Scientist: The target is a bacterial SGNH hydrolase-type esterase domain-containing protein: MTKKRILCYGDSNTWGCVPGTRFERFSEQIRFPKRLQELLGDDFEVIEEGLFSRTLASDYQRPNKEGRNGSTYLIPCLYSHDPLDMVVLMLGTPDLKHEFNNSPEDIGKQLEDYYAKIIPNTKSMVRDSCPELLIICPPIIDDTVTSKRYLGGTEKSKQLAEIYLKVAEANNCLFIDASKLEIGSDGVHMTEKSHAKLAEIITDKIKSNEK

The starting design is a 66-residue minibinder: MTKDELRELVFRAIDRINKQNPFKVPPREMLEVLKRLATPAEKKAIKDGGFTDADVDEAINDYDPG

Predicted structure:
């Protein structure tokens, strides 16, 4: 029997950044894509594609942020990992940065135009199928403690769950609202508890969808 | 000293401070913490490079890559 292949596409929270550190990574026993692999078992293969600062479609204009526009890597990524049964997508947090001047509605349109309308319609090179899409609304950020690059981001962040749900419904995608998951002292990165909880929520969603 | 070198100096100082503190210092608080806990060598290097508090704060905002 062929394993079901699940791609986790995201930013530093998908990579497993330890809050308040640069490039320290939660272990494979903690970060949610690896916990998801453990919970789903050997009939699944979970593929990690988290990248620090990855946006939905916003372009940085400053140095050392090359390659962070998620929309420009998506299609190569889907084909390099082909065949895929599902993409688990959690993006949008870096798009809240003040430098991008995105409204919550701008973020929702980027999610829809570059992901929700694309992934379910990207036919596998080797199967007569397209990946399913599970959209995750990311945790609400705390712009009182995080980097000043995120000023104003809390209020925008609070609006994303309703918008992401509407995008998911309009495009027949699965949806998880992770907006209430705990973040750490840096105001943007998920705690160990949040990684564990998110892996459980994703597992439950995948298993209920199989029925 | 270049801005890139300032960034690395600030990053190493934050790493040291947060390693010693099990409750990581929030980025918004880090400028004031660095004023107290940077080593004399770190403080001298920043001053000799002509960097202001605003330059240090910009580096702090780049520490967290998220």

Where do they meet?

Colleague: Mostly on target loops rich in positive charge, around Arg22, Arg62, Lys65, Lys97 and the stretch from Asp143 to Leu151. The binder contributes helices 1, 2 and 4, a connecting loop and its tail. Every structure and effect on binding here comes from computation, not measurement.

Scientist: What does Arg7→Gln/Arg28→Tyr/Asn61→Val do to the binder?

Colleague: It is computed to be unfavorable, with no reliable pose. Arg7 in helix 1 has no steady contact, but Arg28 in helix 2 hydrogen-bonds to the target backbone at Asp143 and Thr146, as Asn61 in helix 4 does at Lys148. Losing those polar side chains may be the cost.

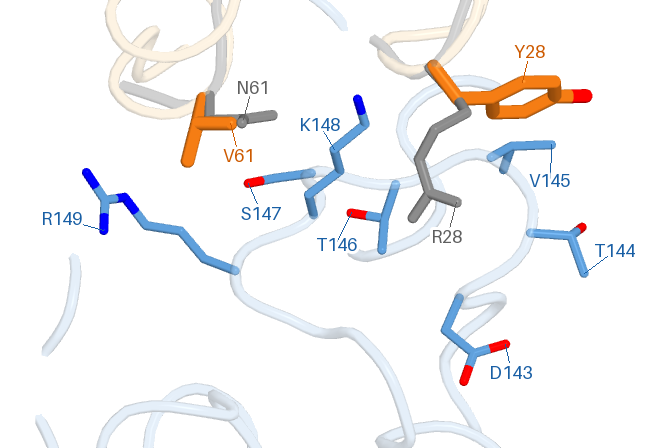
Arg28→Tyr/Asn61→Val overlaid on the parent pose near target Asp143 to Arg149, with old side chains gray, new ones orange and target residues blue. Throughout, dashed lines are the polar contacts of just the one model drawn; the text goes by what most predictions agree on, which may be fewer bonds.

Scientist: And Phe11→Gln/Asn61→Glu/Asp62→Gln?

Colleague: Far inferior by the score, and its placement is uncertain. The variant removes helix 1's Phe11, which rests against target Arg22, and neutralizes helix 4's Asp62, which pairs with target Arg62 and Arg149. Either could matter, as could the change at 61.

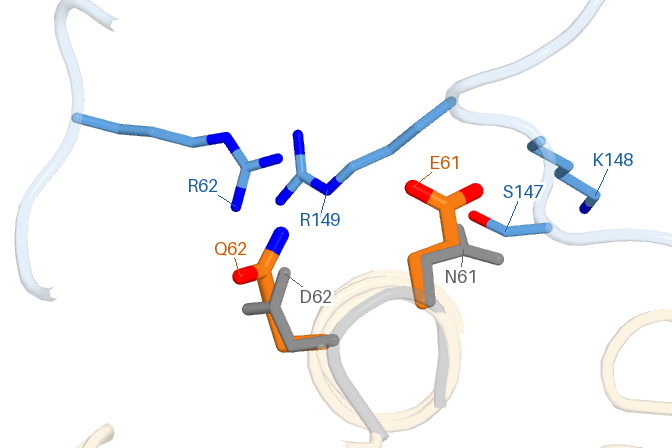
Asn61→Glu/Asp62→Gln on the parent pose, beside target Arg62, Lys148 and Arg149.

Scientist: What about Phe11→Tyr/Asn18→Glu/Tyr63→Glu?

Colleague: This is computed to be strongly unfavorable, without a dependable pose. Asn18 in helix 1 only grazes target Gly20, whereas Tyr63 in helix 4 lies against target Thr21 and Arg22. I suspect the loss of its ring, though nothing here isolates that.

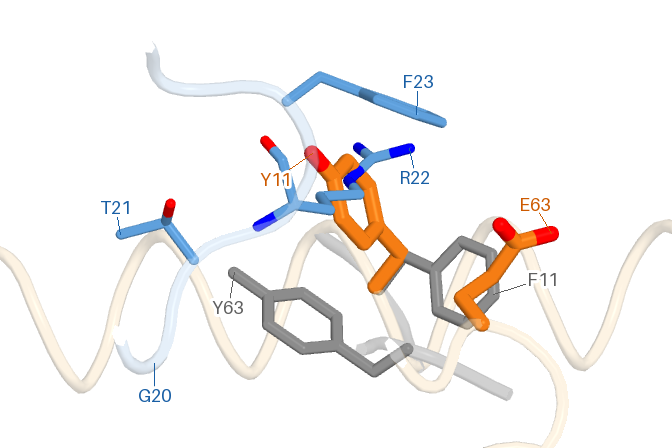
Tyr63→Glu/Phe11→Tyr on the parent pose, near target Thr21 and Arg22.

Scientist: How does Glu8→Asp/Lys24→Met/Pro65→Lys fare?

Colleague: By the score it is far inferior, and no clear binding mode emerges. Glu8 in helix 1 pairs with target Arg22, and loop residue Lys24 touches target Gly20. The tail's Pro65 nestles against target Arg22, Phe23 and Phe52; lysine there plausibly brings positive charge into already positive surroundings.

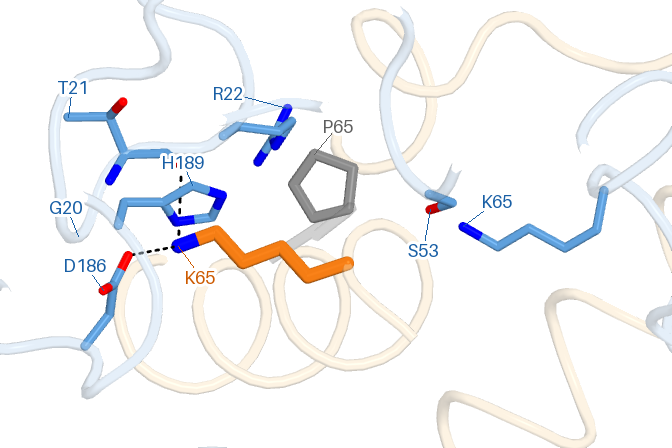
Pro65→Lys with target Arg22, Ser53 and Lys65.

Scientist: Phe11→Leu/Pro27→Asn/Tyr63→Gly?

Colleague: It is computed to be very unfavorable, leaving the pose unresolved. Pro27 in helix 2 sits against target Thr146, Ser147 and Asp186, and glycine strips away Tyr63's ring. Packing may suffer at both patches.

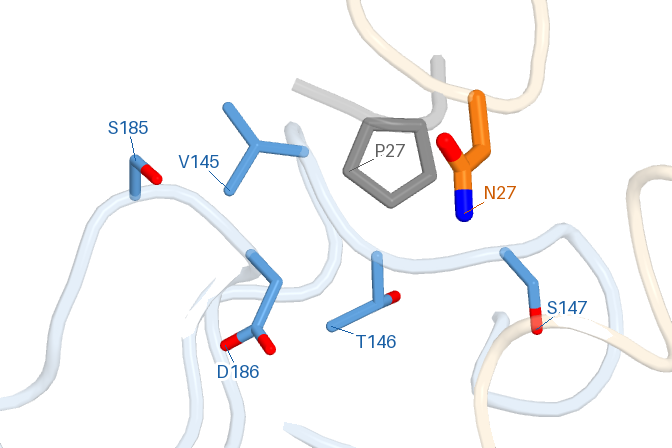
Pro27→Asn beside target Thr146, Ser147 and Asp186.

Scientist: What happens with Asp64→Tyr?

Colleague: It is superior by the score and becomes the parent sequence. Asp64 in helix 4 lies near the target's negative Asp186; tyrosine removes that likely repulsion and leans on target Gly20. This apparently outweighs losing binder Asp62's bridge to target Arg62 and binder Tyr63's contact with target Thr21.

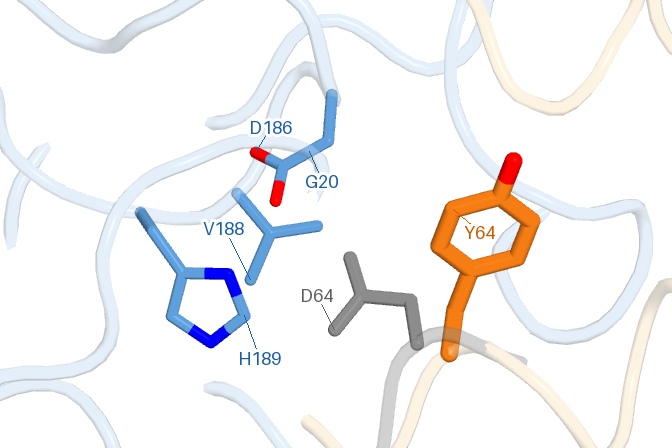
Asp64→Tyr with target Gly20 and Asp186.

Scientist: And Asn61→Asp?

Colleague: It is computed to be about neutral and is not kept. The similarly shaped aspartate preserves the hydrogen bond to target Lys148's backbone and the packing on Arg149, while adding contact with Ser147 and Lys148. Its charge forms no salt bridge.

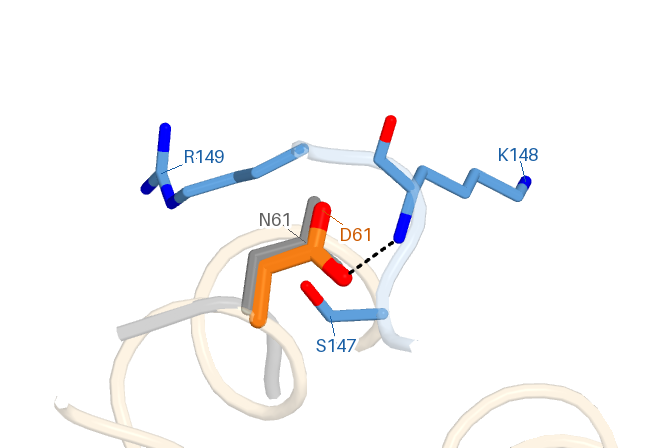
Asn61→Asp beside target Ser147, Lys148 and Arg149.

Scientist: What does Gly66→Pro do?

Colleague: It is far inferior by the score, with no trustworthy pose. The binder's terminal glycine hydrogen-bonds through its backbone to target Lys97. A rigid proline directly after Pro65 may prevent this tail from settling.

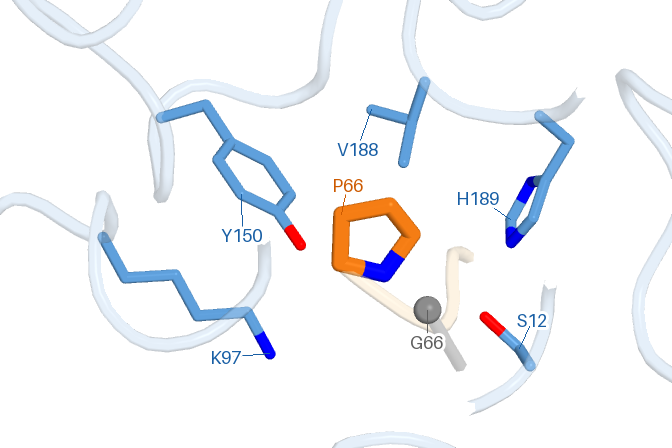
Gly66→Pro on the parent pose, near target Lys97 and Tyr150.

Scientist: And Asp48→Glu/Pro65→Asp/Gly66→Pro?

Colleague: That combination is computed to be favorable, and all three substitutions enter the parent sequence. Pro66 takes over Pro65's place against target Arg22, Phe23 and Phe52. Asp65 hydrogen-bonds to target Ser53 and forms salt bridges with target Arg62, Lys65, Lys97 and Arg149, despite nearby Glu99. Binder Glu58 also gains a bridge to Arg149. Position 48, in helix 3, has no steady contact either way, so I infer that Pro66 is useful when aspartate precedes it.

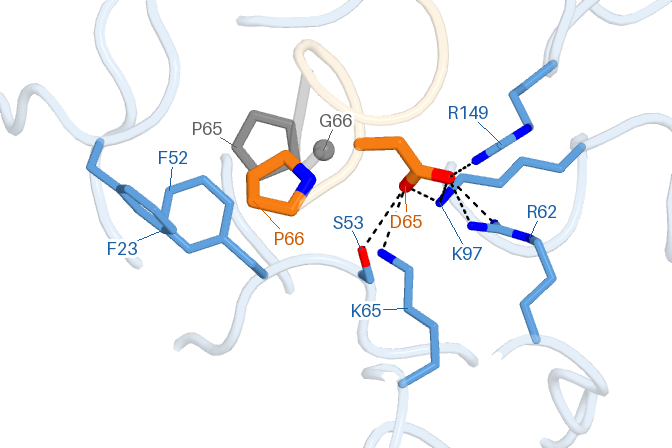
Pro65→Asp/Gly66→Pro among target Phe23, Phe52, Arg62, Lys65, Lys97 and Arg149.

Scientist: How about Phe11→Met/Arg28→Tyr/Pro66→Gln?

Colleague: The score rates it far inferior, and the pose is uncertain. Tyrosine is unlikely to reproduce Arg28's hydrogen bonds to target Asp143, Thr146 and Ser147, and glutamine gives up Pro66's compact ring. Their effects cannot be separated from the change at 11.

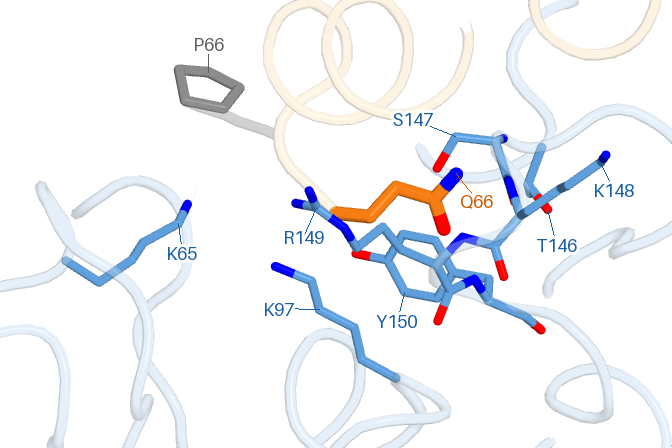
Pro66→Gln on the parent pose, near target Lys65, Lys97 and Arg149.

Scientist: Phe11→Glu/Asn61→Gln/Tyr64→Gln?

Colleague: This variant is computed to be unfavorable. Glu11 trades packing on target Arg22 for a salt bridge. Gln61 loses the bond to target Lys148's backbone, perhaps through excess length, and Gln64 only brushes target Ser147, where tyrosine also brushed Gly20 and Arg22. Binder Glu58's bridge to target Arg149 disappears too.

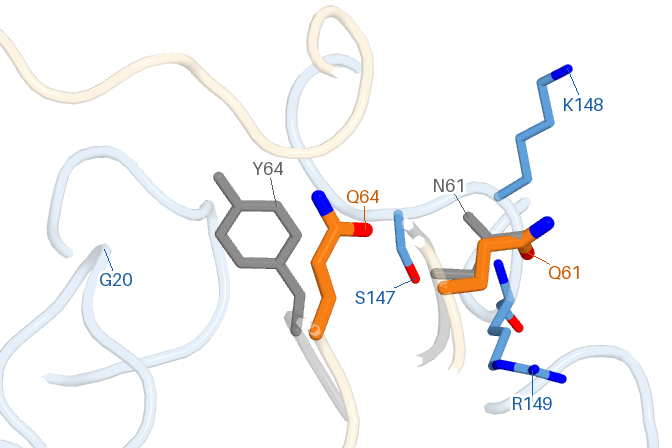
Asn61→Gln/Tyr64→Gln near target Gly20, Ser147, Lys148 and Arg149.

Scientist: What about Tyr63→Asp?

Colleague: It is far inferior by the score. Aspartate gains a salt bridge with target Arg22, but the ring packing goes, along with backbone hydrogen bonds from binder positions 62 and 63 to that arginine. Here Arg22 seems better served by a broad aromatic face than by an opposite charge.

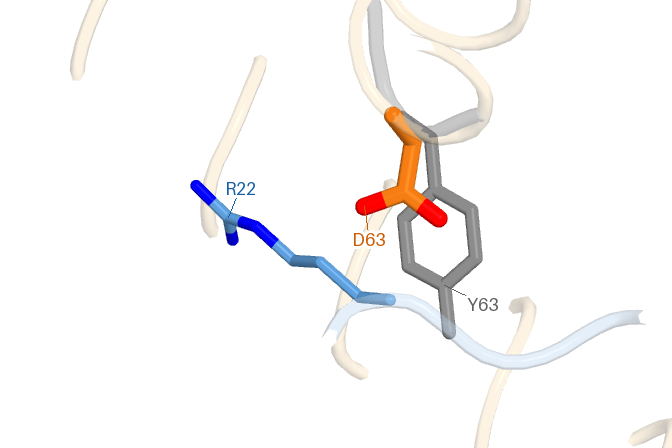
Tyr63→Asp beside target Arg22.

Scientist: And Arg28→Leu/Glu58→Gln/Asp65→Gln?

Colleague: It is computed to be strongly unfavorable, with no convincing placement. Leucine's side chain cannot hydrogen-bond like Arg28's, while the glutamines neutralize helix 4's Glu58 and the tail's Asp65, both partners of target Arg149. Any of these losses could contribute.

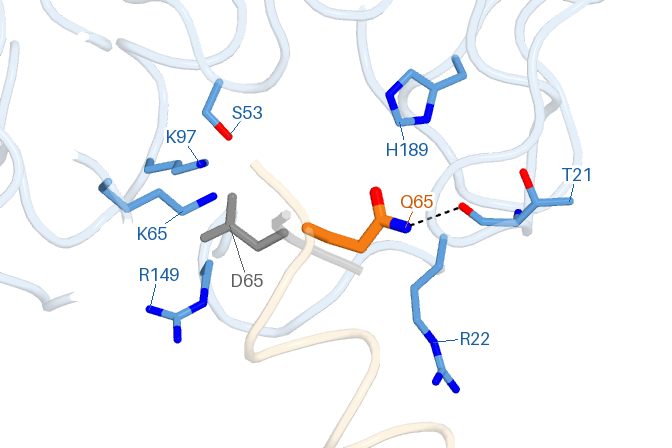
Asp65→Gln with target Ser53, Lys65, Lys97 and Arg149.

Scientist: What comes of Ile14→Val/Phe23→Gly/Asn61→Asp?

Colleague: It is superior by the score and becomes the parent sequence. Position 14 in helix 1 stays out of steady contact. In the binder's loop, Gly23 skims target Ser185, where phenylalanine had no lasting contact. Asp61 keeps the bond to target Lys148 and adds contact with Ser147, and binder Arg28 regains packing on target Leu151. These small changes don't clearly explain the gain, and Asn61→Asp alone was neutral in an earlier parent.

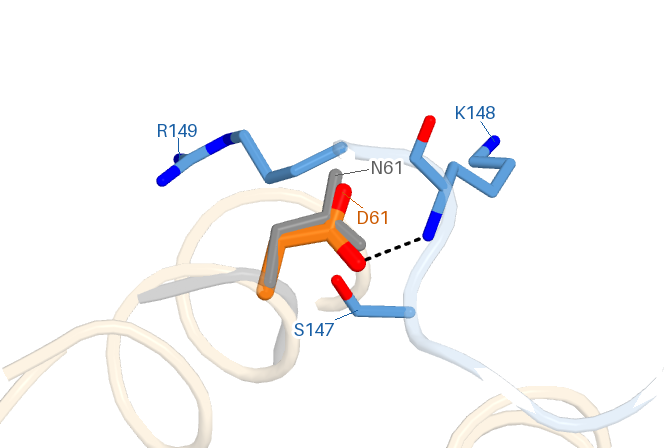
Asn61→Asp with target Ser147, Lys148 and Arg149.

Scientist: How does Asp65→Phe do?

Colleague: It is computed to be unfavorable. The ring packs against target Thr146, Ser147, Tyr150, Asp186, Val188 and His189, but aspartate's salt bridges vanish, and binder Arg28 loses some hydrogen bonds. Nonpolar contact evidently doesn't make up for the lost charge pairing.

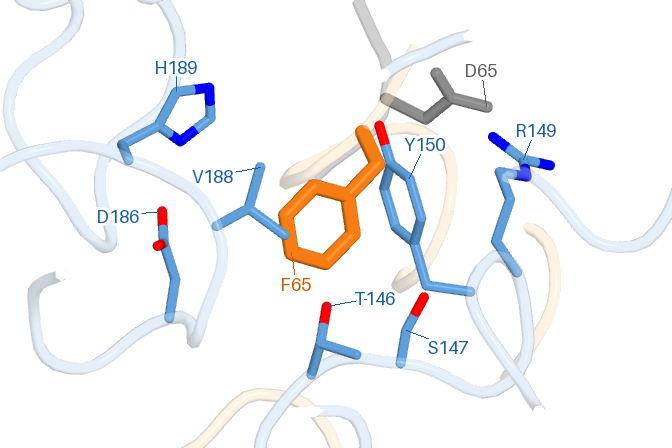
Asp65→Phe among target Thr146, Tyr150, Asp186, Val188 and His189.

Scientist: And Phe11→Leu?

Colleague: It is essentially equivalent by the score, so Phe11 stays. Leucine also packs against target Arg22, suggesting that nonpolar bulk suffices here without an aromatic ring.

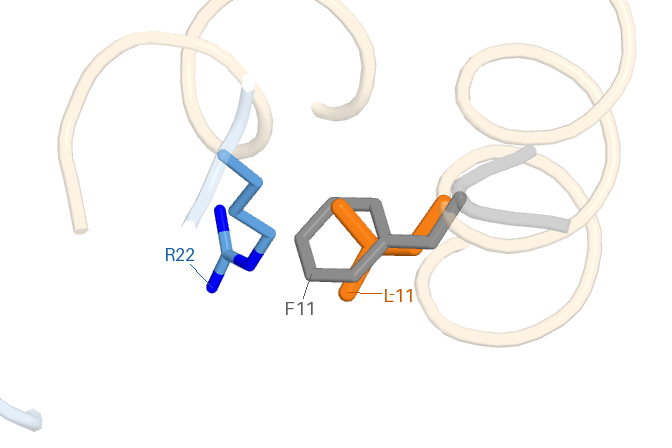
Phe11→Leu beside target Arg22.

Scientist: Which design is best overall?

Colleague: The one carrying Ile14→Val/Phe23→Gly/Asp48→Glu/Asn61→Asp/Asp64→Tyr/Pro65→Asp/Gly66→Pro. It is far superior to the start by the score, with a confidently predicted interface: MTKDELRELVFRAVDRINKQNPGKVPPREMLEVLKRLATPAEKKAIKEGGFTDADVDEAIDDYYDP

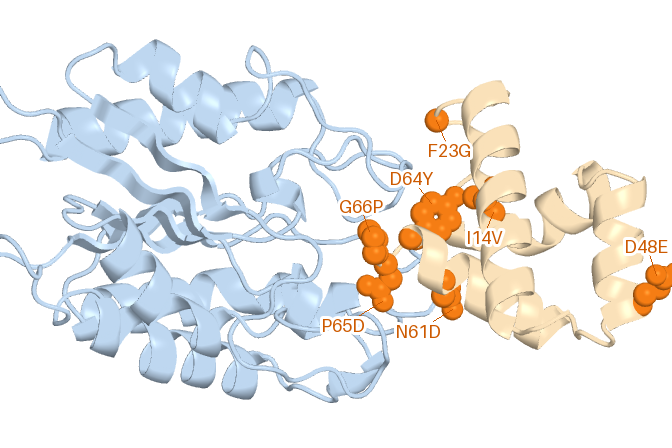
The final complex, with the target pale blue, the binder pale orange and side chains that differ from the start as orange spheres.

Scientist: What does this target want from a binder?

Colleague: The predictions favor a tail with aspartate at 65, facing the target's lysines and arginines, followed by proline against target Phe23 and Phe52. They favor tyrosine at 63 against target Arg22, phenylalanine or leucine at 11, and tyrosine over aspartate at 64, near target Asp186. Position 61 accepts asparagine or aspartate, which bond to target Lys148's backbone.

Pro27 and Arg28 hold the target's loop around Thr146, while Asp57, Glu58 and Asp62 pair with target Lys148 and Arg149. These look worth keeping, though none was changed alone. The predictions argue against consecutive prolines at 65 and 66, phenylalanine replacing Asp65, and trading Tyr63's ring for an acid, even on so positive a surface.